Mutating a minibinder against a bacterial lyase family enzyme

The target is a bacterial catechol 2,3-dioxygenase-like lactoylglutathione lyase family enzyme.

Target sequence: MKIEAVAVPVSDVDRSKVFYTDLGWRLDADFAFDNGFRIVQFTPPGSPCSVQFGMNVTVAPPGSARGLYLVVSDIVAARDELAARGVKVSDVFHIEAPGAQFQPEGSPSRGAGPEPERGSYGSFATFADPDGNVWLLQEVTTRLPGRVDDAPTSYASVDELRQALERAAAAHGEHEKSLGRRDDDWPEWYAAYMVAERSD

Starting binder sequence: GDERKIAELLQQTILGLRDVPDEDRERFMREGQKIFKRYERAIRKLERAAERRGISMNSPESRRVIRRITRKYQRKARKLLRKMERAR

Backbone model:
Amino acid sequence: MKIEAVAVPVSDVDRSKVFYTDLGWRLDADFAFDNGFRIVQFTPPGSPCSVQFGMNVTVAPPGSARGLYLVVSDIVAARDELAARGVKVSDVFHIEAPGAQFQPEGSPSRGAGPEPERGSYGSFATFADPDGNVWLLQEVTTRLPGRVDDAPTSYASVDELRQALERAAAAHGEHEKSLGRRDDDWPEWYAAYMVAERSD
Amino acid sequence: GDERKIAELLQQTILGLRDVPDEDRERFMREGQKIFKRYERAIRKLERAAERRGISMNSPESRRVIRRITRKYQRKARKLLRKMERAR
Repeated sequence: MKIEAVAVPVSDVDRSKVFYTDLGWRLDADFAFDNGFRIVQFTPPGSPCSVQFGMNVTVAPPGSARGLYLVVSDIVAARDELAARGVKVSDVFHIEAPGAQFQPEGSPSRGAGPEPERGSYGSFATFADPDGNVWLLQEVTTRLPGRVDDAPTSYASVDELRQALERAAAAHGEHEKSLGRRDDDWPEWYAAYMVAERSD
Repeated sequence: GDERKIAELLQQTILGLRDVPDEDRERFMREGQKIFKRYERAIRKLERAAERRGISMNSPESRRVIRRITRKYQRKARKLLRKMERAR
């Protein structure tokens, strides 16, 4: 079972189309009918899940959507990119008390800036669309066990894989210097390095 | 029945547009818009004609015409989906 699409309630479909286009999200479809039904679909870059809005798509009040997570690999860069596109995005924050990410901007449960150790899942930012639907950015650098990444890492040839292993070995050598000891968990470290260098 | 199949083809078109090349997406979206809008308009034209004649849209005559219209636009929608599949 997979989430295929989520609906967000909007009051002005064309205004919302402009907003999501300006985010750099891809317009997939816009279909309108004389019975008053209209459906617009956007897909964020690299997302297997799409976002839908329109006329007669949902009964929810415009602007009422909350808790819509967007995963990013670098919360500061993602926040700054949205700001550069003219989006009114929050400052980066982390959780000082349980549930902070669901509270309004300015809540005292939010710590200023990224999570101090930059742990995966620990750093957030928010932005709203023109109707007040709220998107929650969350930094994810390492997935929890049992979660599936969006795309597989693949290599076109034995040579390409060998070169990737050589780069991982060199980087792991630097990692062991910083530890001051052998890292017996090198298979996991190599795998994480190799997947991360192909993600950009 | 047949109207359910059109709705399924519309949903397949909307979801499938996510997977076509960027340079083709607007063209396929416009073609889909034409197909499904024209289907809607053809059914509404039939409804107005049936009303003027005092004929129920559930009559055997009306249902036969509805099936004919629906099958025409199903074929057009399936053709669009095949074009989209080939462009991937």

All structures here are predicted, and every verdict on binding is computed from them rather than measured.

The first round mutates the binder from R to W at position 18 and E to F at position 40. The modelled interface deteriorates. In the starting design, our baseline, R18 on the first helix forms a salt bridge with target E4 and hydrogen bonds with target S50 and the P48 backbone. E40, on the second helix, lies against target F33 and D34. The mutant cannot be placed reliably, so the loss of arginine's polar network is only a plausible cause.

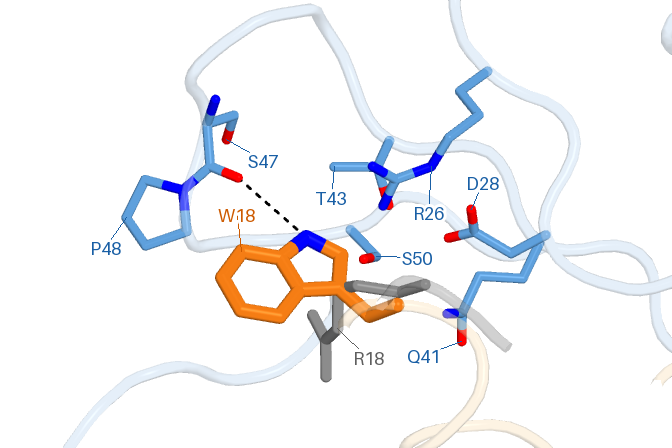
R to W at position 18, with the old side chain gray, the new one orange and target residues, including R26, P48 and S50, blue. In every panel, a dashed line is a polar contact in that particular model; the discussion ignores those that don't recur across predictions.

Next comes L to I at position 17, and the modelled interface deteriorates. L17, on the first helix, rests on the target's strand residues A29 and F31. The mutant has no dependable pose. Since isoleucine is equally large and similarly hydrophobic but branches nearer the backbone, shape probably matters here.

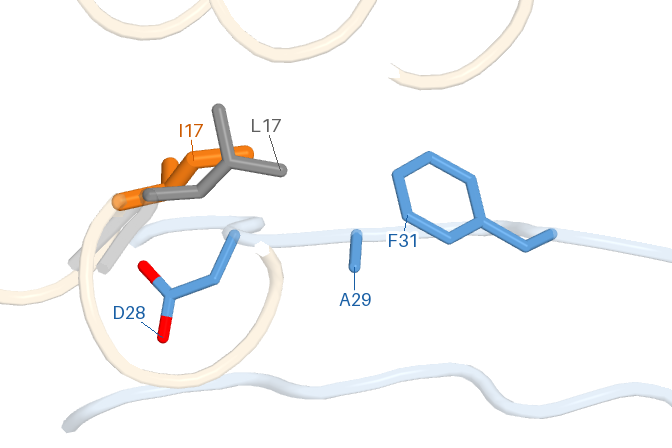
L to I at position 17, beside target D28, A29 and F31.

Round three pairs R to H at position 18 with F to V at position 36. The modelled interface deteriorates, so the starting design remains the baseline. Histidine lacks arginine's reach and is usually uncharged, while valine offers less surface than binder F36 presents to target F33. Either could matter, but the mutant's placement is too uncertain to tell.

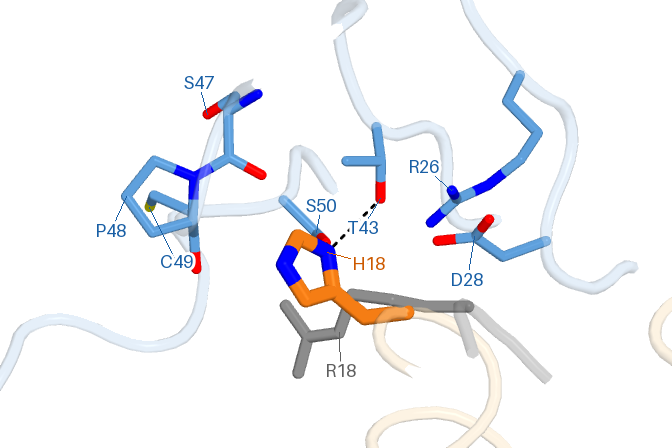
R to H at position 18, near target R26, D28, P48 and S50.

With L to F at position 10, the modelled interface improves. Leucine at this first-helix site touches target F31 and F33. Phenylalanine keeps both and also reaches F37 and I39, suggesting that its broad ring better covers this largely aromatic patch. Binder Q33 also shifts its hydrogen bond from the backbone of target D30 to that of A32. F10 joins the baseline.

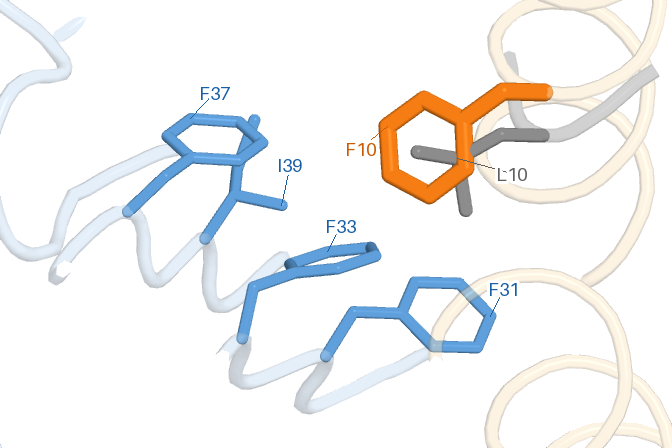
L to F at position 10, with target F31, F33, F37 and I39.

Round five tries L to M at position 17 and F to N at position 36. The modelled interface deteriorates sharply, and neither is kept. In the baseline, L17 meets target D28 and F31, and F36 meets target F33. No convincing arrangement emerges for the mutant. A more flexible chain at 17 and a small polar one at 36 could each loosen the packing.

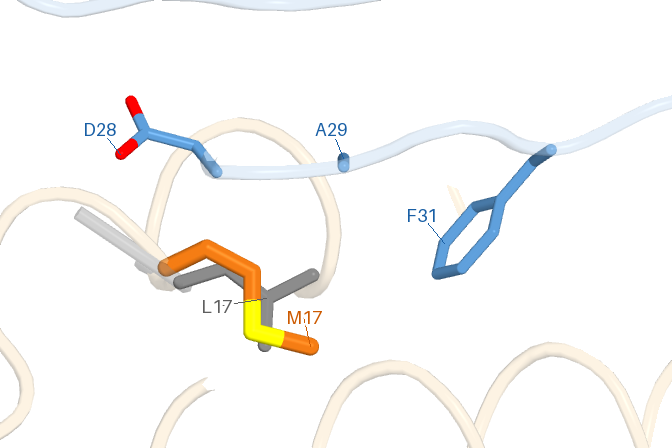
L to M at position 17, beside target D28, A29 and F31.

The following round combines L to F at position 15 with E to A at position 51, and the modelled interface improves. On the first helix, L15 touches only target E4, whereas F15 extends to A5 and Q41. Position 51, on the second helix, has no lasting target contact before or after. The ring's wider coverage is a tempting explanation, but this round cannot separate the mutations. Both are carried forward.

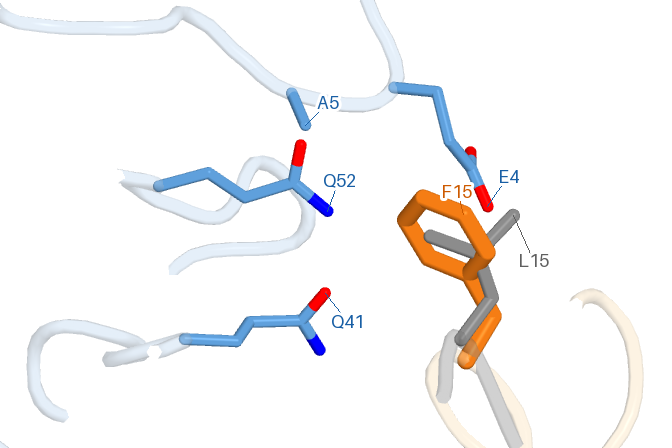
L to F at position 15, with target E4, A5, Q41 and Q52.

Round seven brings M to N at position 29 and E to T at position 40. The modelled interface improves, and both second-helix mutations enter the baseline. M29 lies against target A29 and F31; N29 stays on A29 and adds a hydrogen bond to the D30 backbone. T40 preserves the contact with target F33 while removing a negative charge beside target D34. The new bond, the reduced repulsion or both may help, even as binder I14 loses its contacts with target A29 and Q41.

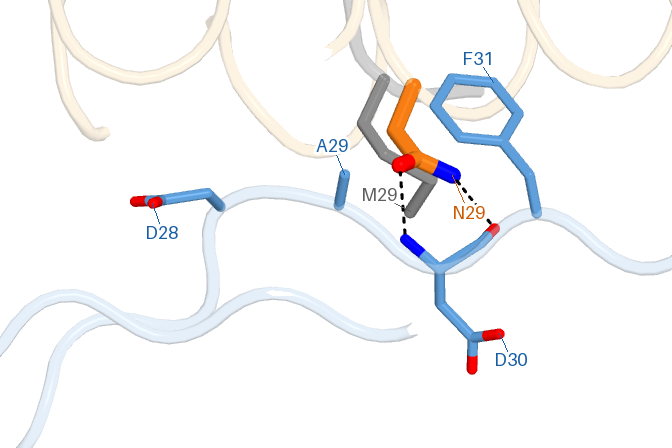
M to N at position 29, alongside target D28, A29, D30 and F31.

Under F to L at position 10 and F to L at position 15, the modelled interface deteriorates greatly. The baseline's F10 covers target F31, F33 and F37, and its F15 covers target E4, A5 and Q41. With leucines, the binder finds no reliable position. At least one ring appears important, and both stay.

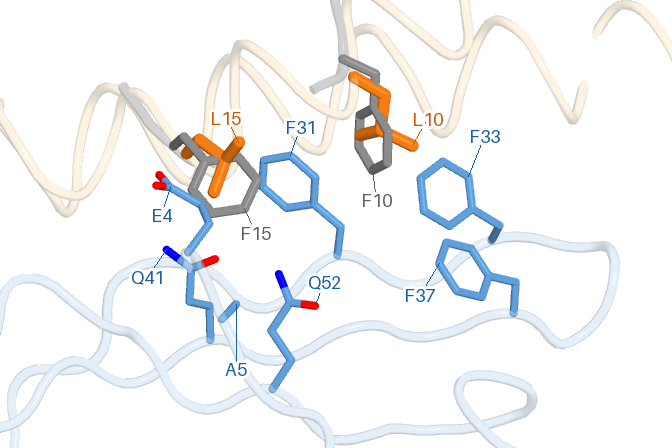
F to L at positions 10 and 15, with target residues including E4, A5, F31 and F33.

Round nine makes the mutations K to G at position 37, A to G at position 42 and R to M at position 44. The modelled interface improves. R44 only grazes the target's loop residues D34 and N35, whereas M44 settles against them. G37 gives up lysine's salt bridge to target D34 and just brushes F33, while position 42 has no steady target contact either way. Binder I14 also regains target A29 and Q41. Closer packing may outweigh the lost salt bridge, though no single mutation can take the credit. All three join the baseline.

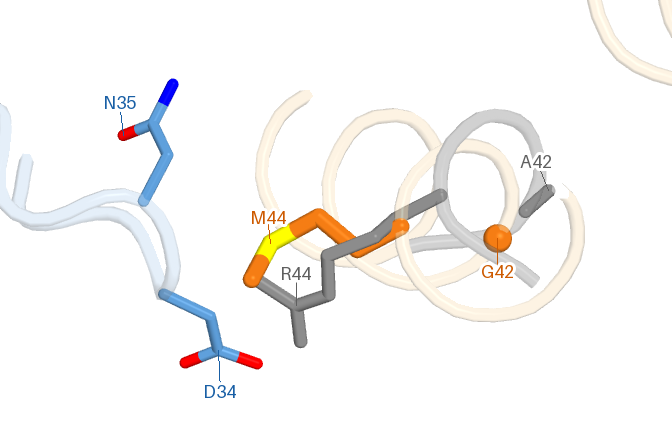
R to M at position 44 and A to G at position 42, with target D34 and N35.

After F to A at position 10, the modelled interface deteriorates severely, so F10 is retained. Its ring spans target F31, F33, F37 and I39, none of which alanine's methyl group touches consistently. Binder I14 also loses target I39, and a new contact between binder T13 and target F31 evidently does not compensate.

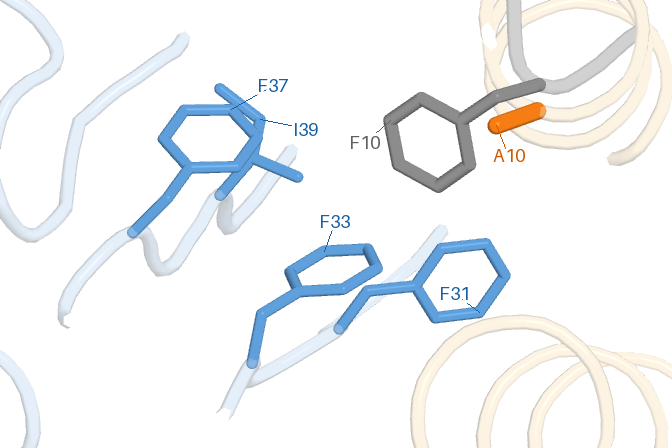
F to A at position 10, facing target F31, F33, F37 and I39.

Round eleven tests L to K at position 17. The modelled interface deteriorates markedly, leaving the baseline as it is. Leucine's contacts with target A29 and F31 disappear, and lysine finds no stable partner, probably because its charged tip suits this nonpolar spot poorly. Binder F10 and I14 also lose touch with target I39.

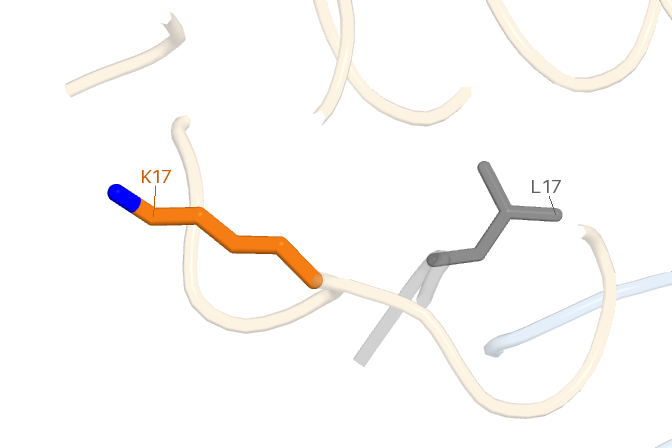
L to K at position 17, with the old binder laid onto the new pose and no target residue near enough to draw.

The next mutation is F to Y at position 10, and the modelled interface deteriorates by a wide margin. Tyrosine still meets target F31 and F33 but loses F37 and I39, while binder I14 loses much of its packing. The added hydroxyl may be hard to accommodate in this hydrophobic patch, so being aromatic seems insufficient. F10 stays.

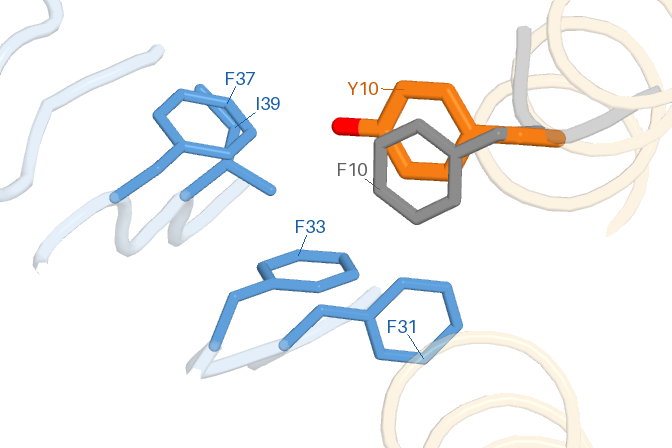
F to Y at position 10, among target F31, F33, F37 and I39.

With F to M at position 15, the modelled interface is essentially unchanged, and the baseline keeps F15. Methionine touches target E4 but not A5 or Q41, and binder R18 loses its hydrogen bond to the target P48 backbone. These losses do not explain the even result, and they caution against crediting round six to the ring's extra contacts.

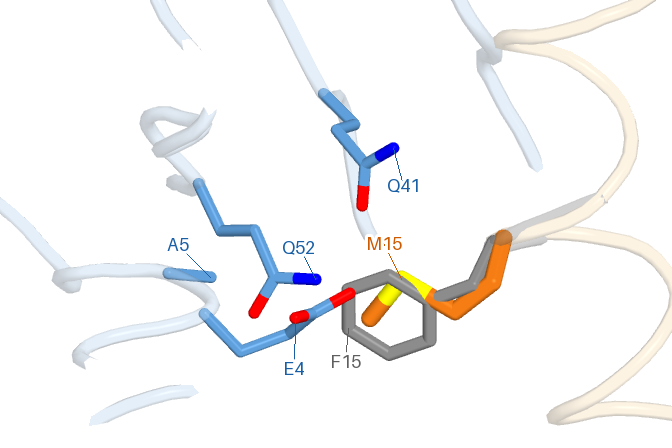
F to M at position 15, near target E4, A5, Q41 and Q52.

Round fourteen combines F to L at position 10, F to L at position 15 and N to M at position 29. The modelled interface deteriorates steeply, and none is adopted. L10 misses target F37 and I39, L15 retains only target E4, and M29 touches target D30 without hydrogen bonding to its backbone. The single mutations at position 10 suggest that it accounts for at least part of the decline.

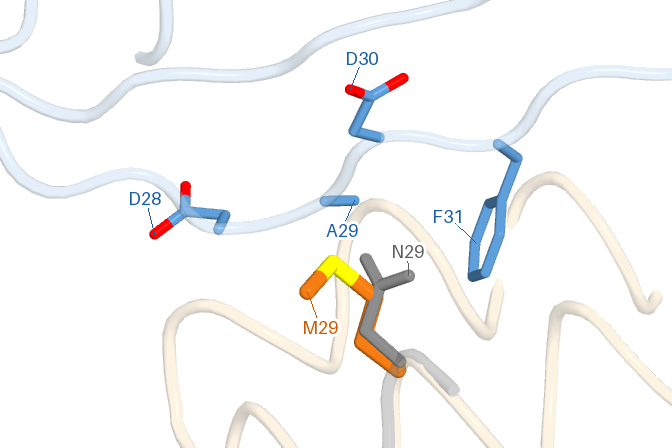
N to M at position 29, beside target D28, A29, D30 and F31.

Round fifteen pairs F to Y at position 15 with R to A at position 18. The modelled interface deteriorates substantially. Y15 contacts target E4 but not A5 or Q41. A18 makes a backbone hydrogen bond to target R26 but cannot replace arginine's salt bridge to E4, packing against D28 or hydrogen bonds to P48 and S50. That loss is a likely cause, although tyrosine may contribute.

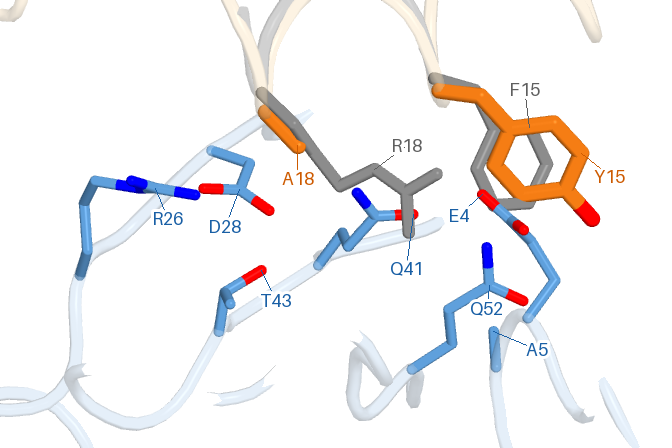
R to A at position 18 and F to Y at position 15, with target residues including E4, A5, R26 and D28.

The best design is the baseline set in round nine, carrying F10, F15, N29, G37, T40, G42, M44 and A51. Its modelled interface is confidently predicted and greatly improved over the start.

Final binder sequence: GDERKIAELFQQTIFGLRDVPDEDRERFNREGQKIFGRYTRGIMKLERAAARRGISMNSPESRRVIRRITRKYQRKARKLLRKMERAR

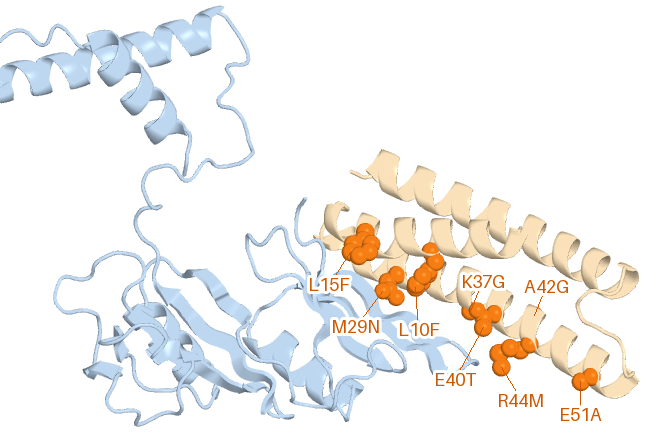
The whole final complex, with the target pale blue, the binder pale orange and side chains that differ from the start as orange spheres.

Against this target, the predictions favor a first helix that lays hydrophobic side chains across the strands. Position 10 does best with phenylalanine, reaching target F31, F33, F37 and I39; leucine, alanine and tyrosine all fall short. Binder I14 and L17 cover target A29 and F31, and isoleucine and lysine are best avoided at 17. Phenylalanine and methionine serve about equally at 15. Arginine at 18 supplies polar links to target E4, P48 and S50, and every replacement fares worse, though each comes with another mutation.

On the second helix, the evidence comes from combined mutations and is less specific. The predictions favor designs with asparagine at 29 to bond with the target D30 backbone, phenylalanine rather than a smaller residue at 36 against target F33, uncharged threonine rather than glutamate at 40 near target D34, and methionine at 44 against the target's D34 and N35 loop.